Edits to a minibinder against ribosomal protein bS6

The target was small ribosomal subunit protein bS6 from Thermoactinomycetaceae.

Target sequence: MSKYEIMFIVRPNVEEEKLTDARNKIQDVINQRGGQITETNDMGRRRFAYVINHDQQKYHEGLYTVYQFETTDASTLTELDRVINIDDRIIRHLTINLDEK

Starting binder sequence: QPRRYRLSSRTYLLIVQDQYGGESSADGPVAREIRKLFAKGIESGDMEAYLRNLSDEEAERLAAAAIAILKRNGIDFGDITILQ

This is the structural model for those sequences.
Amino acid sequence: MSKYEIMFIVRPNVEEEKLTDARNKIQDVINQRGGQITETNDMGRRRFAYVINHDQQKYHEGLYTVYQFETTDASTLTELDRVINIDDRIIRHLTINLDEK
Amino acid sequence: QPRRYRLSSRTYLLIVQDQYGGESSADGPVAREIRKLFAKGIESGDMEAYLRNLSDEEAERLAAAAIAILKRNGIDFGDITILQ
């Protein structure tokens, strides 16, 4: 069982329903592979000090979410990357292995 | 009640870089200090990979430095507690 943390940023011009859907997709990837979300953090809307370019759009802010989770299935990380990379709502993400030094 | 977020040093650092590290205000002293702290990550062209590849010790040292910069400039980012 390894511990992980994922931060992801959703573009600011989504409706609350679509934000919830994006969050649910990420949770579903983790849960369907036998993982468990241990902590959820809705960090809200935050302004960037610079511009993030994503899909030829410029963003000055985003909606931050951080999950901590555990899993024994390393395919979870590959599938998270795949799901996030094809989702045009998610403009930035970072996944950290909390057990690696 | 104040919200508290328990985050790794690396995720904290990315949020600080996002919110304070760029040119949101022309040449402000906070932005300059933060950019100097993240110089290697900026030069790498891939901040996420740079942060992922830090050792825990280096990430903790950078996070402490970021906290100190924000604190001495009157910025209270105190809703975040660093995980061990």

However plausible, all structures and binding effects described here were computed, not measured.

The first mutant applied T11→Y, L14→F, D18→E and G21→L to the starting binder, the initial reference. Binder T11 had touched target E5 and M7, L14 target M7, R92 and L94, and D18 target A49, Y50, Y64 and R92, while G21 grazed target A49. The edits were predicted to weaken binding greatly, and no reliable pose emerged. Larger side chains may have crowded this face of the binder's first helix.

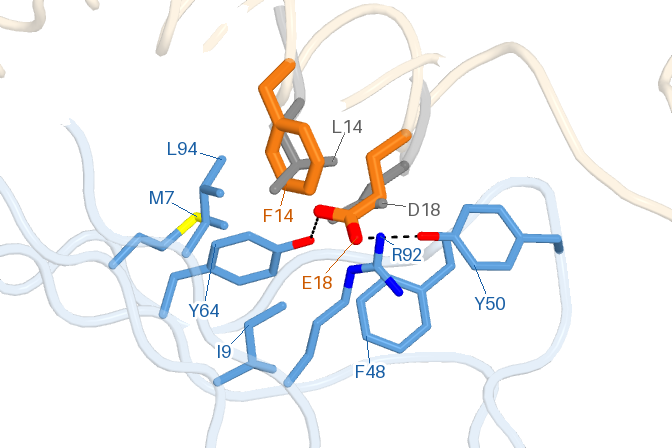
D18→E and L14→F (old side chains gray, new orange) with target residues in blue, including M7, Y64 and R92. Throughout, dashed lines are the polar contacts of just the one model drawn; the text goes by what most predictions agree on, which may be fewer bonds.

The second mutant made two loop edits, D79→E and L83→R. Binder D79 had lacked a stable partner, and L83 only brushed target E5, Q68 and L98. The pair was expected to enhance affinity, and this mutant became the reference. E79 formed a salt bridge with target R46, and R83 formed another with target E39 while resting against Q68. The longer side chains probably brought complementary charges within reach.

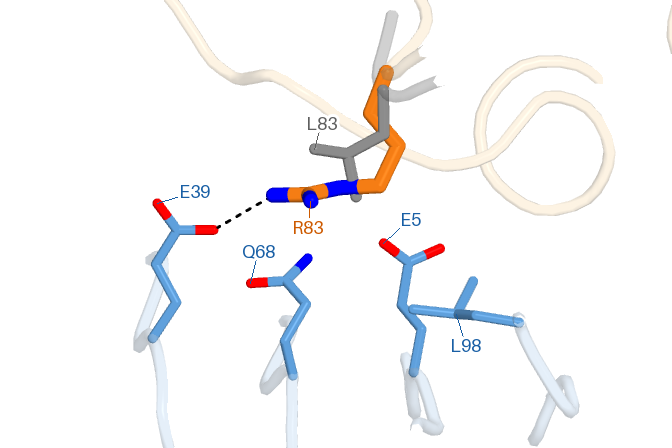
L83→R with target E5, E39, Q68 and L98.

Next came R3→K, I15→G, D56→K and R83→Y. Binder R3 had no lasting contact, whereas I15 touched target M7, M43 and Y64, D56 target K101, and R83 target E39 and Q68. A large reduction in affinity was expected. G15 lost its contacts, K56 lay against the like-charged target K101, and Y83 shifted to target L98. Glycine may have both emptied a hydrophobic site and loosened the helix.

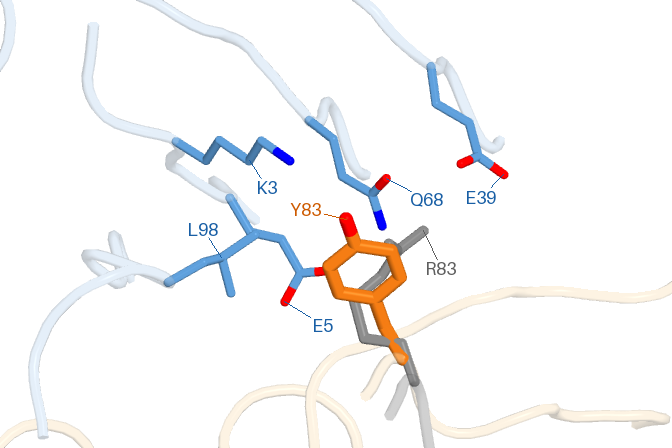
R83→Y with target E39, Q68 and L98.

I15→V, at the same hydrophobic site, was paired with S25→D, at a loop position free of the target. Predicted binding was essentially unchanged, and the reference was retained. V15 touched only target M7, suggesting that a smaller branched side chain could suffice.

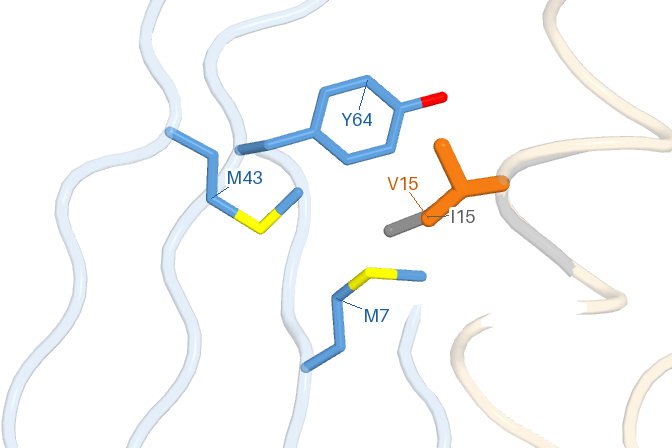
I15→V with target M7, M43 and Y64.

Another mutant combined I15→Y with R6→N, where the arginine had skimmed target E5 and Q68. It was predicted to weaken binding sharply. Y15 touched target M43 and Y64 and hydrogen-bonded to R46, but left M7. Binder Q19 lost target R46, and binder I80 lost target M43, so the ring may have displaced its neighbours.

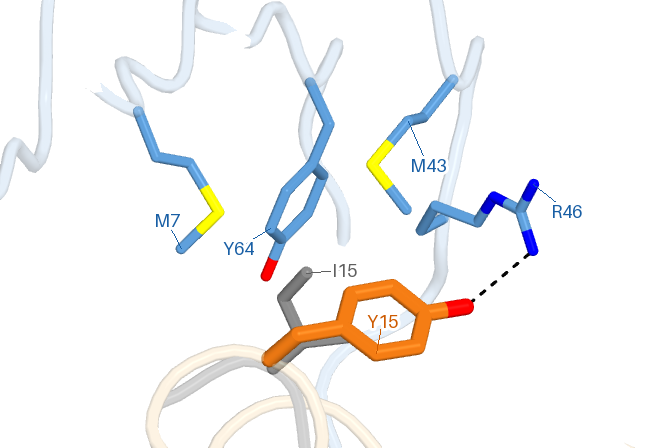
I15→Y with target M7, M43, R46 and Y64.

Y5→F, L14→F, I15→D and G21→E followed. Binder Y5 had lain against target N41 and M43 and hydrogen-bonded to the D42 backbone, while binder L14 and I15 shared target M7. Expected affinity fell steeply, and the binder could not be placed with confidence. Burying an aspartate among target methionines was one plausible cause.

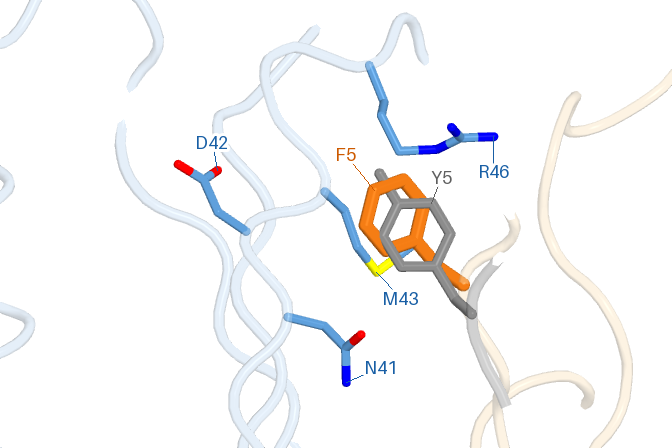
Y5→F with target N41, D42, M43 and R46.

E48→R and E79→D altered the binder's salt-bridge partners for target R92 and R46, respectively. Together they were predicted to weaken binding. Both bridges disappeared, although R48 reached target L94 and the backbone of H93. Repulsion from target R92 and the shorter reach of aspartate could each have contributed.

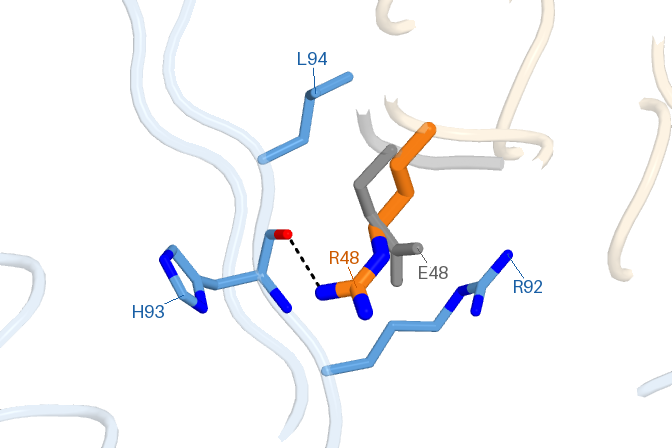
E48→R with target R92, H93 and L94.

Y20→F changed a residue that scarcely met target A49, and R83→E reversed the charge facing target E39. Affinity was expected to stay about level, and neither edit was kept. E83 had no stable partner, while binder E48 regained target L94. The bridge to target E39 thus appeared dispensable, hinting that binder E79 mattered more in the earlier gain.

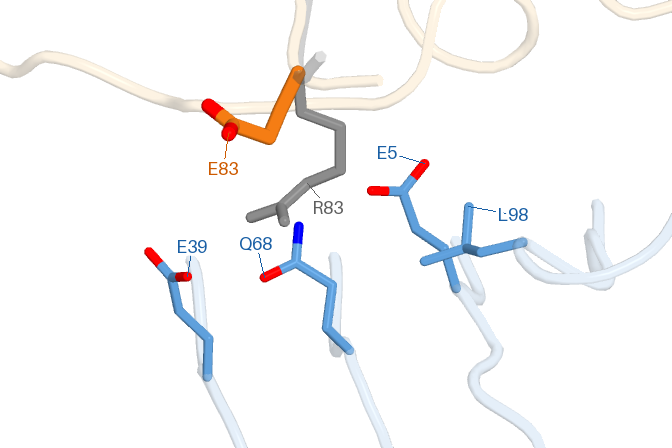
R83→E with target E5, E39, Q68 and L98.

The ninth mutant carried R6→V, Q17→F, Q19→L and I75→V. Binder Q17 had grazed target Y50 and Q19 had hydrogen-bonded to target R46, while R6 and I75 made little or no contact. The set was predicted to strengthen binding and was carried into the reference. F17 rested against target Y50, and L19 lay along target R46 without the hydrogen bond. V6 and V75 stayed peripheral, so aromatic and aliphatic packing seemed the likeliest explanation, though no edit was isolated.

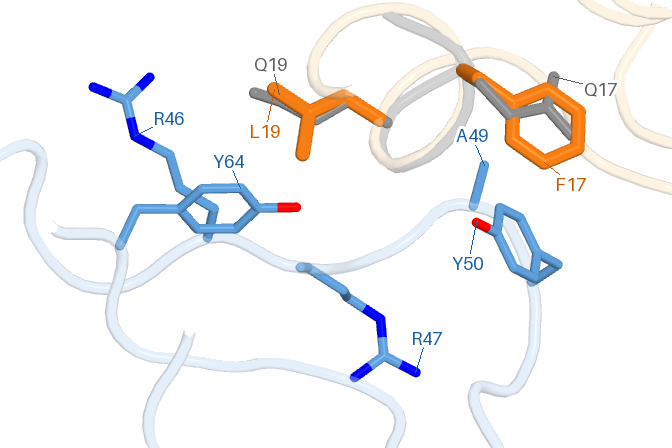
Q19→L and Q17→F with target R46, A49 and Y50.

Y5→R, L7→W, D18→G and D56→Y were then introduced. Binder Y5 and L7 had shared target M43, L7 also met target V66, D18 held its polar network, and D56 touched target K101. Binding was predicted to be much weaker. Without a dependable pose the cause was uncertain, but crowding by tryptophan and loss of the D18 carboxylate were candidates.

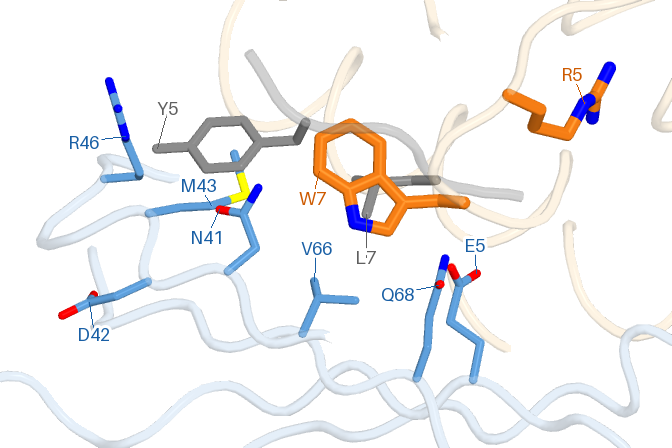
L7→W and Y5→R with target N41, M43 and V66.

F17→M and I80→R replaced residues that had rested on target Y50 and M43, respectively. They were expected to reduce affinity substantially. M17 only skimmed target A49 and Y50, R80 found no partner, and binder I15 lost target M7. The loss of nonpolar packing at several sites probably accounted for the result.

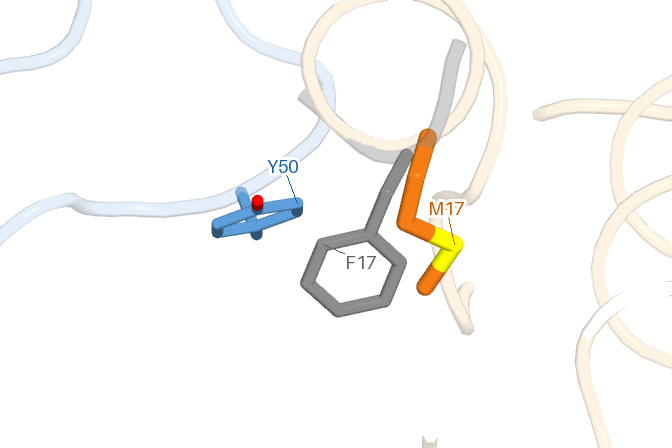
F17→M with target Y50.

The next mutant combined Y5→F, V6→S, L19→Q and E79→D. Binder Y5 had bonded to the target D42 backbone, V6 was marginal, and L19 and E79 both met target R46. Weaker binding was predicted. F5 kept its packing but lacked the hydroxyl for that bond. Q19 hydrogen-bonded to target R46 and D79 this time retained the salt bridge, pointing tentatively to the missing hydroxyl or leucine.

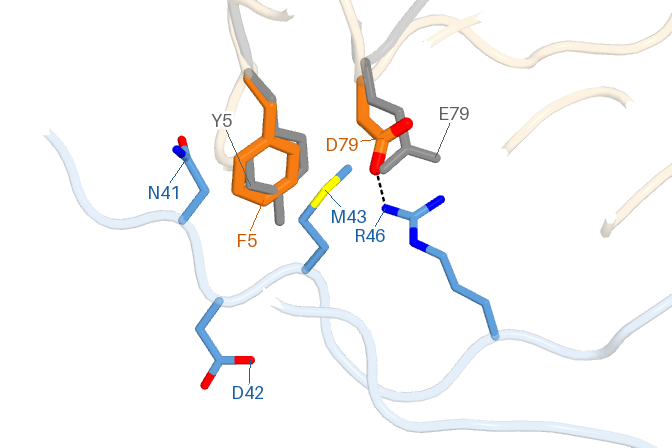
Y5→F and E79→D with target D42, M43 and R46.

L7→V and L19→I put β-branched residues in place of two leucines, the first touching target M43 and V66 and the second target R46. The edits were expected to reduce affinity. I19 preserved its contact, but V7 no longer reached target M43, suggesting that valine was too short there.

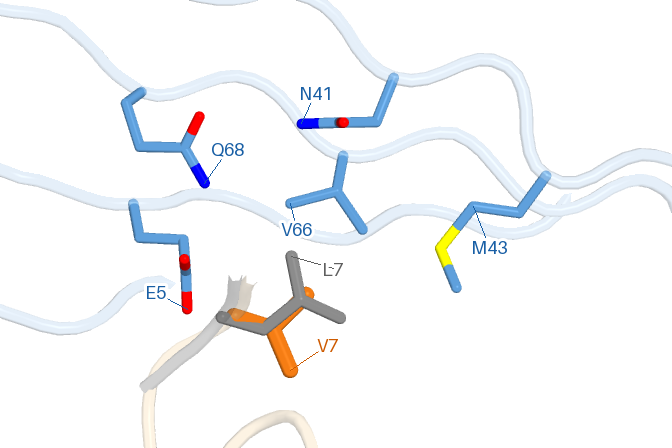
L7→V with target M43 and V66.

Y5→M, F17→W, D56→Y and I80→W were made together. Binder Y5 and I80 had shared target M43, F17 met target Y50, and D56 met target K101. The combination was predicted to weaken binding markedly. The new aromatic residues kept those partners, but binder M5 and L7 both lost target M43. Removing one ring and adding a larger one may have disturbed the packing around that methionine.

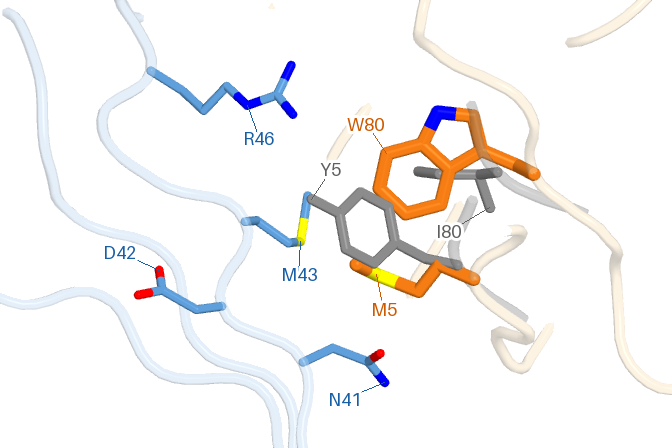
Y5→M and I80→W with target N41, D42 and M43.

L19→F and E79→P changed two binder residues that engaged target R46, one by packing and one by charge. Much lower affinity was expected. F19 touched target R46 and Y64, but P79 made no lasting contact, and binder L7 and R52 lost target M43 and I96, respectively. Besides removing the salt bridge, proline may have reshaped the loop.

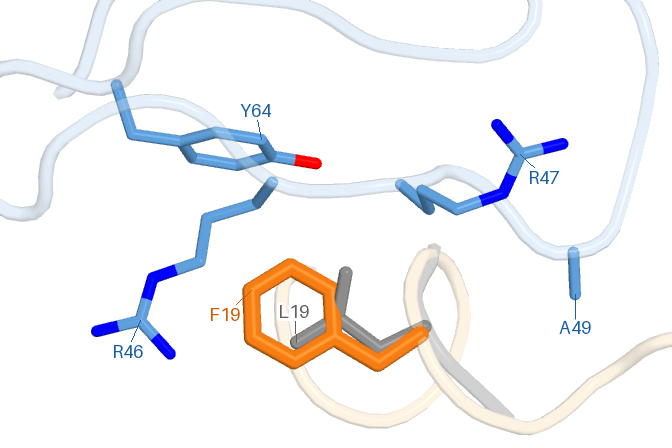
L19→F with target R46 and Y64.

The sixteenth mutant comprised I15→M, L19→W, R52→S and R83→Y. Binder I15 had occupied its hydrophobic site, while L19, R52 and R83 met target R46, I96 and E39, respectively. It was predicted to weaken binding. M15 kept the same partners and W19 added a hydrogen bond to target Y64, but S52 and Y83 largely disengaged. Binder D18 also stopped packing against target Y64. These losses apparently outweighed the new bond.

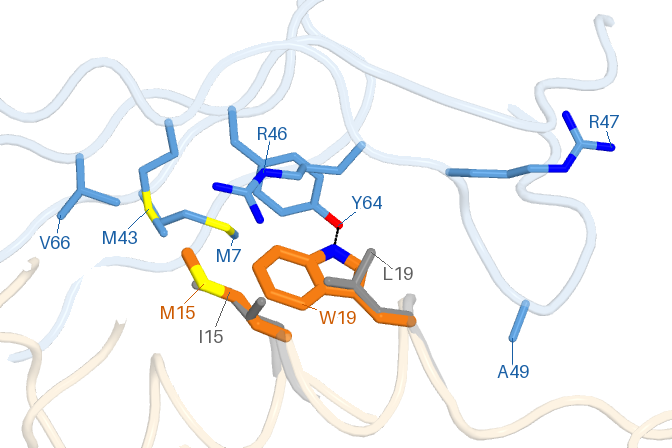
I15→M and L19→W with target M7, M43, R46 and Y64.

T11→R, L14→Y, E48→D and R52→M came next. Binder T11 had hydrogen-bonded to target E5, L14 touched target M7, R92 and L94, E48 paired with target R92, and R52 met target I96. The edits were expected to reduce affinity greatly. R11 made extensive contacts, including a salt bridge to target E5, but Y14 retained only target L94 and D48 lost its partner. Bulk at positions 11 and 14 may have shifted the helix.

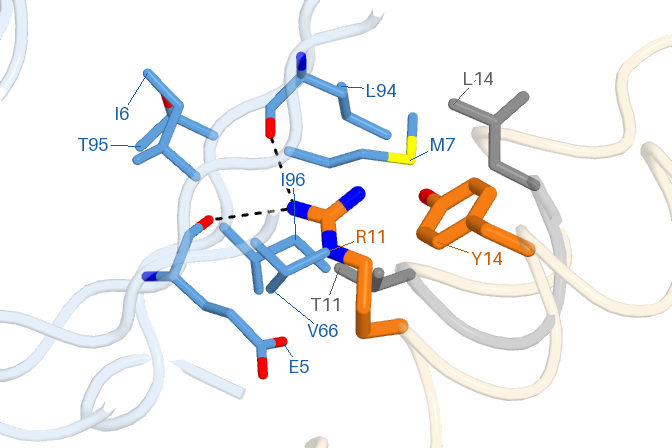
T11→R and L14→Y with target E5, M7, L94 and I96.

L7→S, F77→Y, E79→S and I80→V affected two binder residues on target M43 (L7 and I80) and two near target R46 (F77 and E79). Binding was predicted to weaken severely. The serines made only backbone hydrogen bonds, Y77 was unengaged, and binder Y5 lost target M43, although V80 kept it. The smaller side chains probably supported neither the hydrophobic cluster nor the charge pairing.

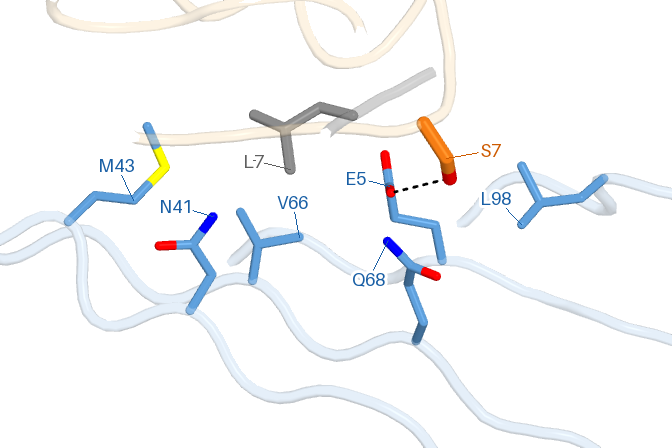
L7→S with target E5, M43 and V66.

A further mutant carried D18→I, L19→I, R52→F and E79→Q. Binder D18 had bonded to target A49, Y50, Y64 and R92, L19 and E79 met target R46, and R52 met target I96. Reduced affinity was expected. I18 kept the backbone bond to target A49 and lay against F48 and R92. Binder I19 added target Y64, F52 moved to target K101, and Q79 lost target R46. The new packing presumably failed to replace the carboxylates' polar bonds.

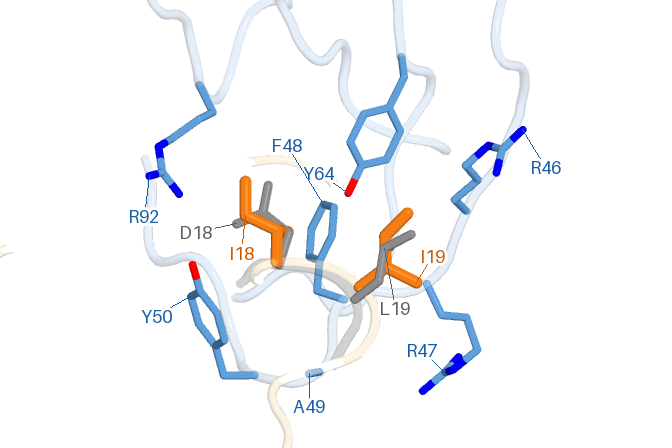
D18→I and L19→I with target R46, F48, Y50, Y64 and R92.

The best design was the ninth mutant, which carried R6→V, Q17→F, Q19→L, I75→V, D79→E and L83→R and was predicted to bind far more strongly than the starting binder.

Final binder sequence: QPRRYVLSSRTYLLIVFDLYGGESSADGPVAREIRKLFAKGIESGDMEAYLRNLSDEEAERLAAAAIAILKRNGVDFGEITIRQ

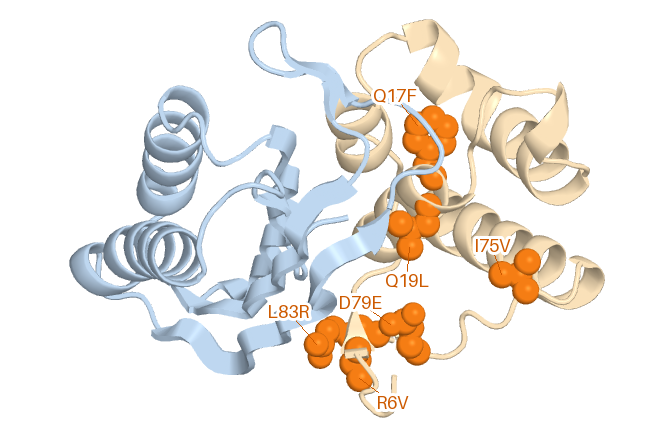
The final complex, with the target pale blue, the binder pale orange and side chains that differ from the start as orange spheres.

Overall, the predictions favored a nonpolar core of binder Y5, L7, L14, I15 and I80 over target M7, M43, V66 and L94. Position 7 seemed to need leucine's reach, whereas position 15 tolerated valine. Around this core they favored small hydroxyl residues at binder positions 8 and 11 for target E5, aspartate at 18 for target Y50, Y64 and R92, and glutamates at 48 and 79 for target R92 and R46. Phenylalanine at 17 and leucine at 19 supplied packing against target Y50 and R46. Because edits always came in groups, these preferences remained inferences. The predictions disfavored designs with glycine, serine, charges or added bulk in the core, large residues at position 11, or loss of the acids facing the target's arginines, even when new contacts formed.